Designing a nanobody against a thioesterase

A glutamate, charged among largely nonpolar neighbours, sits on a strand of this target, a thioesterase from Gammaproteobacteria. All structures and effects here come from computed predictions, and real binding may differ.

Target sequence: MDSLGHVNNARYFTFSETARLAYRDAHFSGVELPPNQDLILARTGCDFIQQLKYPDDLDLGCRVMKLGRSSIVFDVAMFRTNSDQLVAVSEAITVWFDYGAQATVPVPDALRDALTAFEPDLGQAS

Starting nanobody: DVQLVESGGGLVQPGGSLRLSCAASESIFRNYLMAWYRQGPGEQRELVAVILSDGKTAYADSVKGRFTISRDNAKNMVYLLMSNLRPEDTAVYYCNRGIFGPWGQGTQVTVSS

Numbering is sequential along each chain. Substitutions are always in the nanobody, whose binding loops are CDR1, CDR2 and CDR3. Each trial is made from and compared with the parent, the best design so far.

Trial 1. Q: What does F29Y/F100Y do by adding hydroxyls to rings in CDR1 and CDR3? A: It is predicted to weaken binding. Neither the starting design nor this variant can be placed reliably on the target, so contacts offer no explanation.

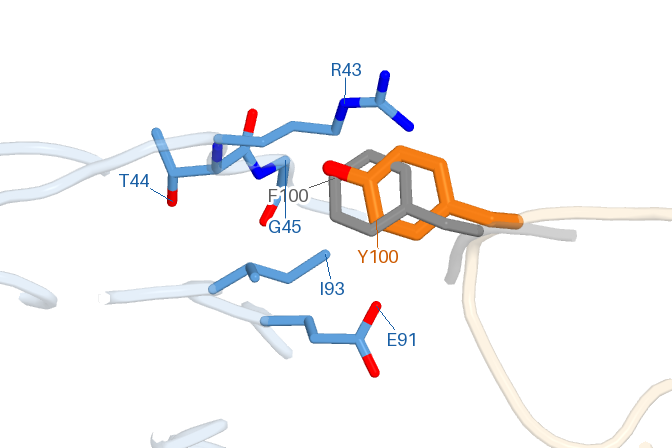
F100Y near target Arg43, Glu91 and Ile93, with the old side chain gray, the new one orange and target residues blue. Throughout, dashed lines are the polar contacts of just the one model drawn; the description keeps to bonds found in a majority of the models.

Trial 2. Q: How does E26T/Y32I/V50F/F100Y, spanning all three loops, fare? A: The predicted effect is negative. CDR1 loses a charge and a ring while CDR2 gains bulk, but with no dependable model of the complex, the cause is unclear.

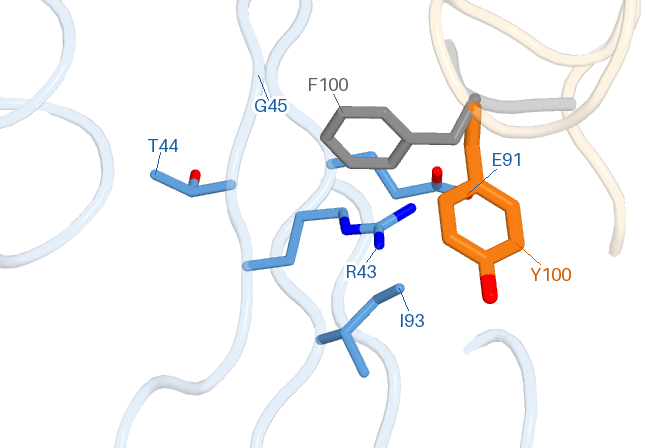
F100Y beside target Arg43, Thr44, Gly45, Glu91 and Ile93.

Trial 3. Q: What about A58Q/Y59H, placing an amide and an imidazole in CDR2? A: This variant is predicted to bind worse. Its position on the target is again too uncertain to interpret.

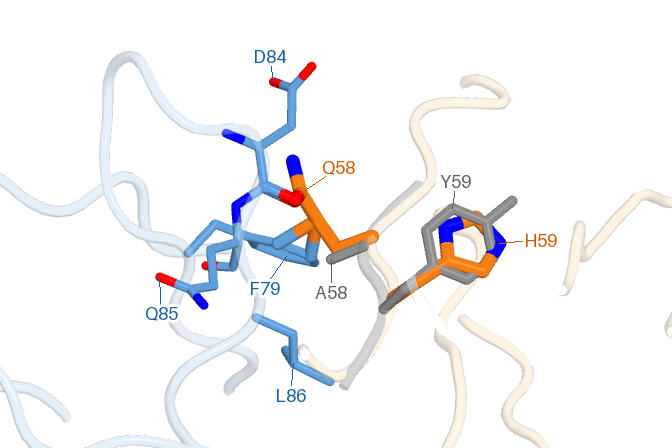
A58Q/Y59H near target Phe79, Asp84 and Leu86, with the old binder laid onto the new pose.

Trial 4. Q: What follows from L33Y/Y59E, a ring in CDR1 and an acid in CDR2? A: The pair is predicted to strengthen binding and is carried forward. The nanobody now has a defined position, with Tyr33 against target Met65, Asp75 and Val89, while Glu59 only grazes target Ile49. Tyrosine's broad ring and polar tip plausibly suit that mixed patch, though neither substitution is tested alone.

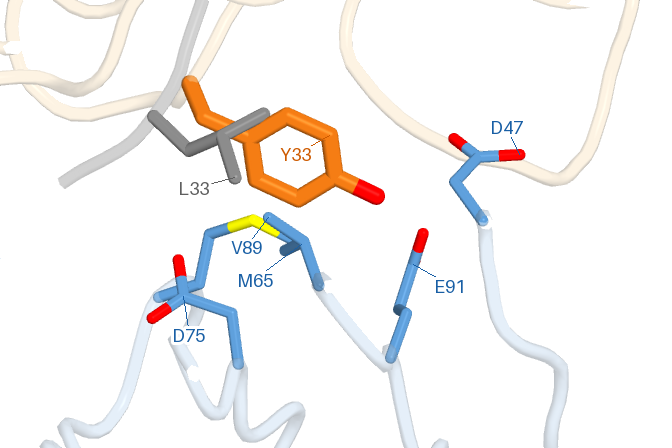
L33Y among target Asp47, Met65, Asp75, Val89 and Glu91.

Trial 5. Q: How does the new parent respond to Y32W/A58N, enlarging side chains in CDR1 and CDR2? A: The predicted effect is negative. In the parent, Tyr32 rests on target Met65, and Ala58 on target Ile49 and Leu86. The variant has no reliable placement, and either substitution could be responsible.

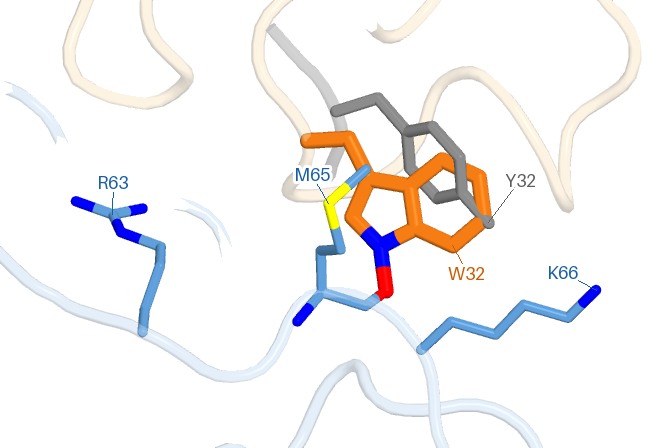
Y32W beside target Arg63, Met65 and Lys66.

Trial 6. Q: What if Y32M/K56H/A58W/E59F removes a ring from CDR1 and adds three to CDR2? A: It is predicted to bind far worse. The parent's contacts, including Lys56 on target Phe79, give way to an uncertain arrangement. Tryptophan may crowd the spot where binder Ala58 meets target Ile49 and Leu86, but four simultaneous changes obscure the cause.

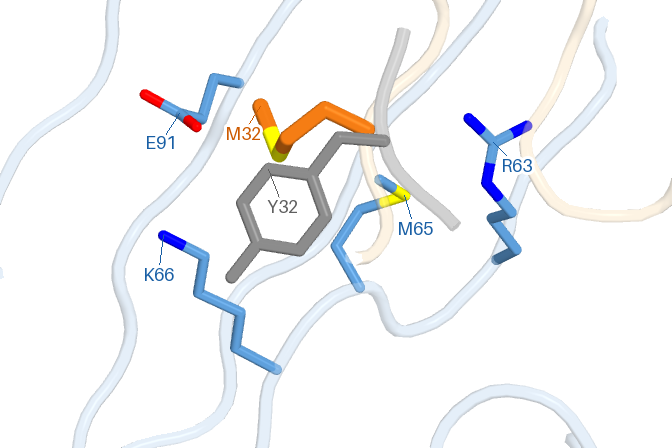
Y32M near target Arg63, Met65, Lys66 and Glu91.

Trial 7. Q: What comes of S53P/G98K, in CDR2 and CDR3? A: Binding is predicted to weaken. The parent's Ser53 and Gly98 only brush target Arg63 and Glu91, respectively, yet the variant finds no clear position. Adding proline and removing glycine both restrict the backbone, so loop shape may matter.

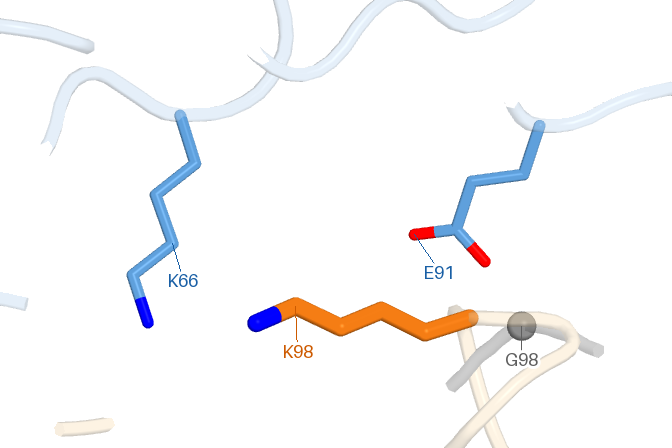
G98K with target Lys66 and Glu91.

Trial 8. Q: What is the effect of Y32W/L52F/K56L/I99V, across all three loops? A: It is predicted to strengthen binding greatly, and all four substitutions are kept. Where Tyr32 met only target Met65, Trp32 spreads over target Gly61, Cys62, Arg63, Asp75, Val76 and Ala77. Phe52 retains leucine's contacts with target Phe79 and Leu86 and adds Ala77, while Leu56 keeps target Phe79 and adds Asp84. Val99 trades target Cys46 for Val89 and preserves a backbone hydrogen bond to target Glu91, to which binder Phe100 adds another. Broader nonpolar coverage of the strands probably helps, though the credit belongs to the set.

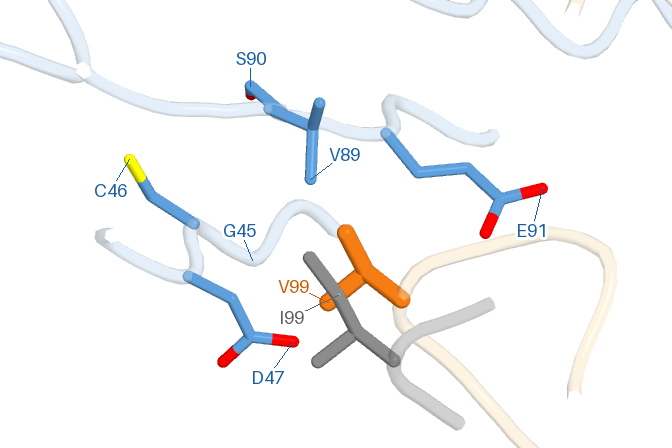
I99V among target Gly45, Cys46, Asp47, Val89, Ser90 and Glu91.

Trial 9. Q: How does A58N/E59Y, adding an amide and restoring CDR2's original tyrosine, compare? A: The predicted effect is strongly negative. The parent's Ala58 lies against target Leu86 and its Glu59 skims target Ile49, whereas the variant cannot be placed with confidence. Such modest contacts do not explain so large a loss.

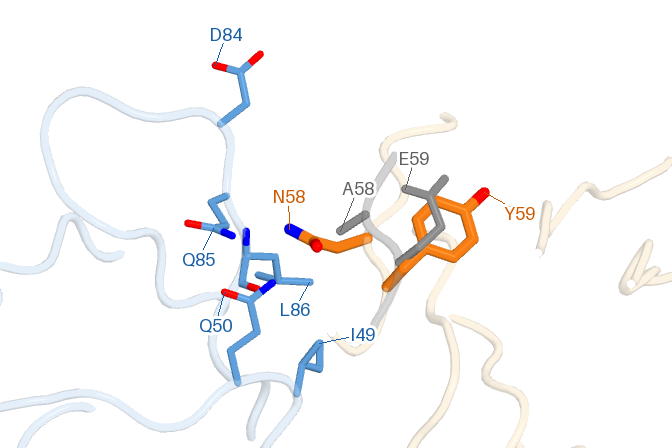
A58N/E59Y near target Ile49, Gln50, Asp84 and Leu86.

Trial 10. Q: What happens with Y33H/R97P/G98F/V99F, mostly in CDR3? A: The variant is predicted to bind much worse. In the parent, Tyr33 covers target Asp75 and Val89, Arg97 leans on target Met65, and Val99 nestles by target Gly45, Asp47 and Glu91. No dependable arrangement remains, perhaps because a proline and two large rings distort a closely fitted loop.

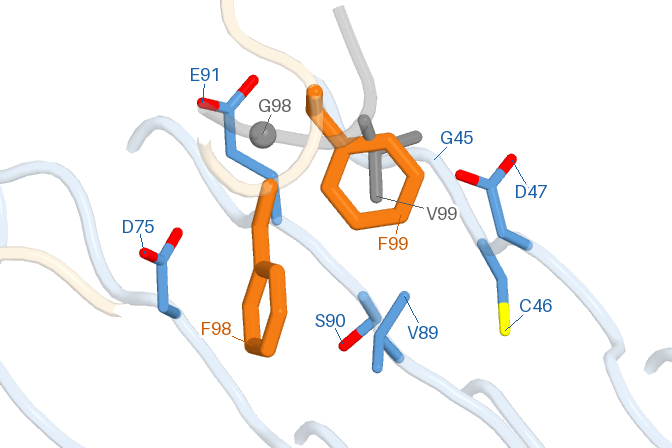
G98F/V99F with target Gly45, Asp47, Asp75, Val89 and Glu91.

Trial 11. Q: And S27I/R97S/G98I/V99I, in CDR1 and CDR3? A: These are predicted to weaken binding sharply. Isoleucine lacks the hydroxyl of binder Ser27, which hydrogen-bonds to target Gln124, and serine lacks the reach of binder Arg97 toward target Met65. A branched residue at binder position 98 might also crowd target Glu91, but the variant's placement is too doubtful to tell.

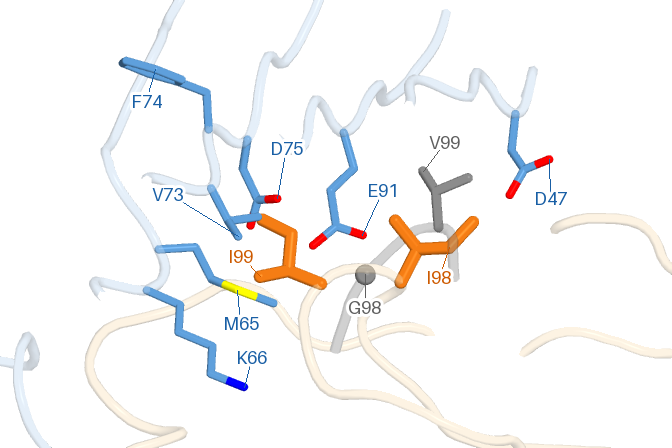
G98I/V99I near target Asp47, Met65, Asp75 and Glu91, with the variant laid onto the parent's pose.

Trial 12. Q: What do two small polar side chains, A58N/G98S, bring to CDR2 and CDR3? A: Their predicted effect is strongly negative. The parent has Ala58 on target Leu86 and Gly98 just reaching target Glu91, while the variant lacks a settled position. The contacts do not reveal which substitution matters.

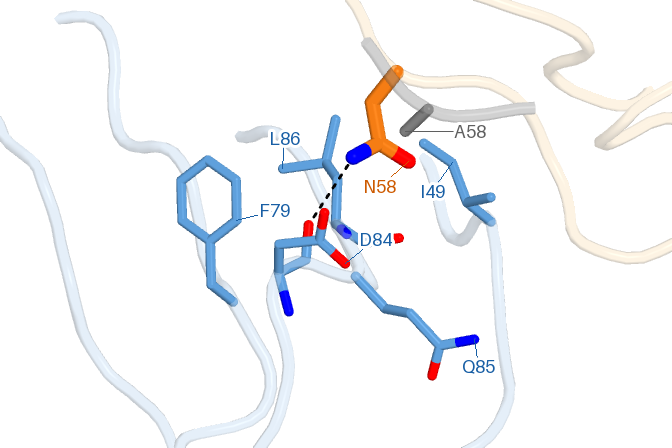
A58N beside target Ile49, Phe79, Asp84 and Leu86.

Trial 13. Q: How does S27P/R30Y/F52V/F100D, altering every loop, turn out? A: It is predicted to bind far worse. The parent's Arg30 meets target Asp121, its Phe52 covers target Ala77, Phe79 and Leu86, and its Phe100 lies across target Arg43, Thr44, Gly45, Glu91 and Ile93. Losing both rings plausibly removes important packing, although the variant yields no trustworthy complex to inspect.

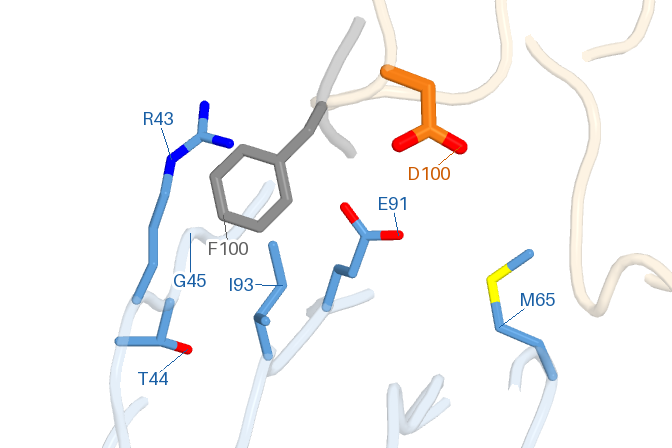
F100D among target Arg43, Thr44, Gly45, Glu91 and Ile93.

Trial 14. Q: What if R30T/W32Y/F52L/A58G shrinks four side chains in CDR1 and CDR2? A: Binding is predicted to weaken greatly. Thr30 loses target Asp121, Tyr32 exchanges tryptophan's wide footprint for target Met65, Leu52 keeps only target Leu86, and Gly58 scarcely reaches the surface. New hydrogen bonds, from binder Tyr33 to target Asp47 and binder Ser53 to target Arg63, apparently cannot make up for the lost packing.

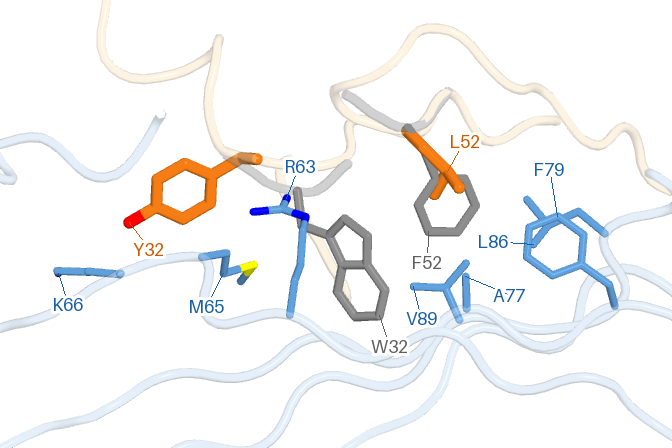
W32Y/F52L near target Arg63, Met65, Ala77, Phe79 and Leu86, with the old binder laid onto the new pose.

Trial 15. Q: What does N31W/G98S do in CDR1 and CDR3? A: It is predicted to bind better and becomes the parent. Ser98 turns glycine's faint contact with target Glu91 into a hydrogen bond, while Trp31 has no consistent partner where Asn31 grazed target Met65 and Asp121. Binder Tyr33 loses target Asp75, Val99 loses target Ser90, and Phe100 loses its backbone bond to target Glu91. Pairing a small hydroxyl with the glutamate may outweigh these losses, though Trp31 could contribute indirectly.

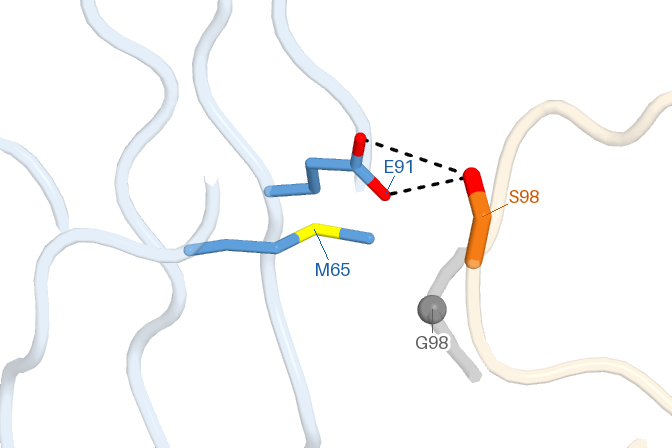
G98S with target Met65 and Glu91.

Trial 16. Q: How does this parent take R30G/A58N, in CDR1 and CDR2? A: The predicted effect is strongly negative. Gly30 gives up arginine's packing on target Asp121 and Gln124, and the nanobody shifts, with Asn58 meeting target Asn82 where alanine met Leu86. A long, positive side chain near the target's aspartate may help hold the orientation.

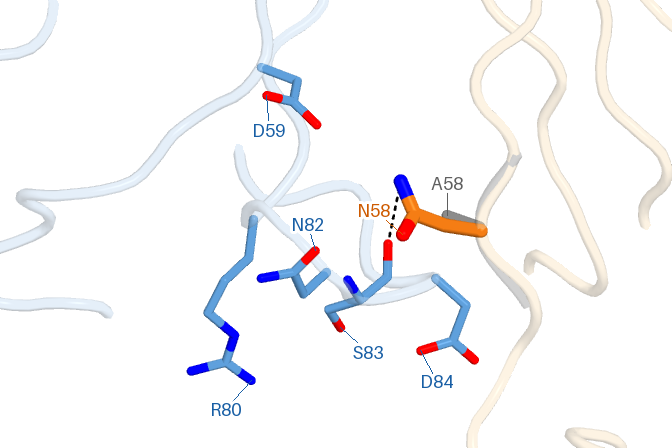
A58N near target Arg80, Asn82 and Asp84, with the old binder laid onto the new pose.

Trial 17. Q: What results from F52H/L56F/S98T/V99S, in CDR2 and CDR3? A: The variant is predicted to bind much worse. The parent's Phe52 and Leu56 share target Phe79, and its Ser98 and Val99 both bond to target Glu91. The new placement is uncertain, but histidine and serine may be too polar to replace the packing of phenylalanine and valine.

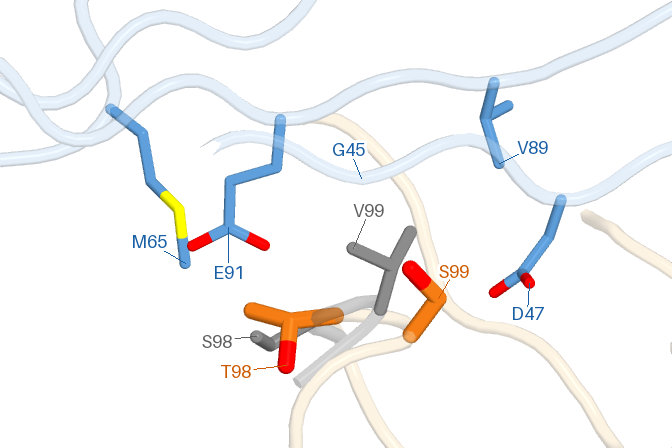
S98T/V99S near target Gly45, Asp47, Val89 and Glu91, with the variant laid onto the parent's pose.

Trial 18. Q: What about F29S/A58N, in CDR1 and CDR2? A: Predicted binding is essentially unchanged, and the parent stays. Binder position 29 makes no lasting contact either way. Asn58 keeps target Leu86, adds Gln85 and hydrogen-bonds to the target backbone at Asp84 and Leu86, while binder Tyr33 regains target Asp75. Asparagine can evidently fit here in some contexts, but the extra contacts bring no net gain.

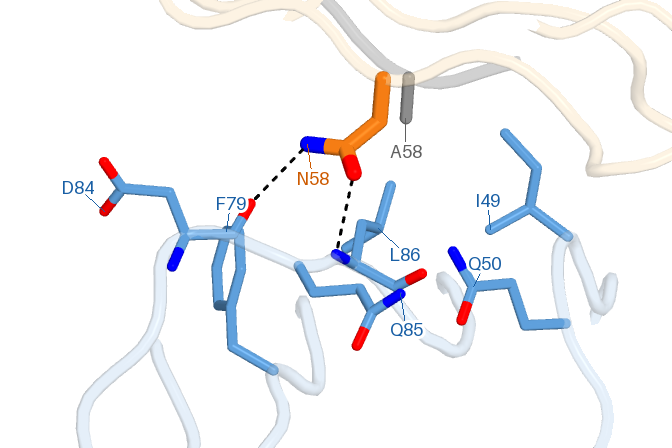
A58N beside target Phe79, Asp84, Gln85 and Leu86.

The best design comes from trial 15 and is predicted to bind far better than the start. It carries N31W/Y32W/L33Y/L52F/K56L/Y59E/G98S/I99V.

Final sequence: DVQLVESGGGLVQPGGSLRLSCAASESIFRWWYMAWYRQGPGEQRELVAVIFSDGLTAEADSVKGRFTISRDNAKNMVYLLMSNLRPEDTAVYYCNRSVFGPWGQGTQVTVSS

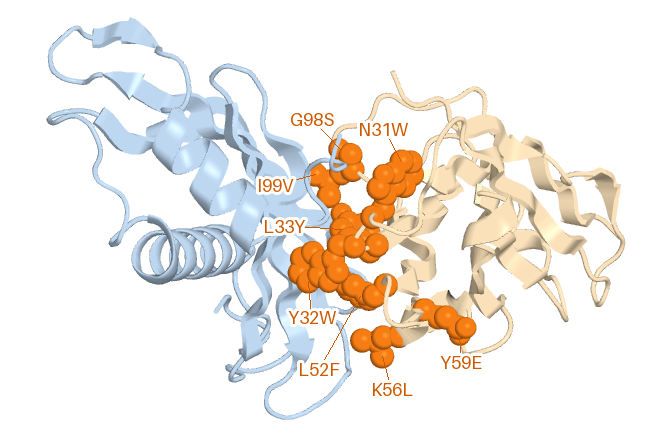
The final complex, with the target pale blue, the binder pale orange and side chains that differ from the start as orange spheres.

For this target, the predictions favor broad aromatic packing across the strands. In CDR1, that means Trp32 over the target's 61–63 and 75–77 stretches and Tyr33 on target Val89, with Arg30 reaching target Asp121 and Gln124. In CDR2, they favor nonpolar Val50, Phe52, Leu56 and a small Ala58 around target Phe79 and Leu86. In CDR3, they favor Arg97 on target Met65, compact Ser98 and Val99 hydrogen-bonded to target Glu91, and Phe100 spanning target Arg43 and Ile93. Framework Tyr37 and Leu47, never varied, both meet target Asp47.

The predictions disfavor combinations that put bulky residues at binder position 98, introduce proline into the loops, shrink the rings at 32, 52 or 100, or remove Arg30. Variants with Asn58 at best break even. Because every trial changes several residues, these preferences are inferences from combinations.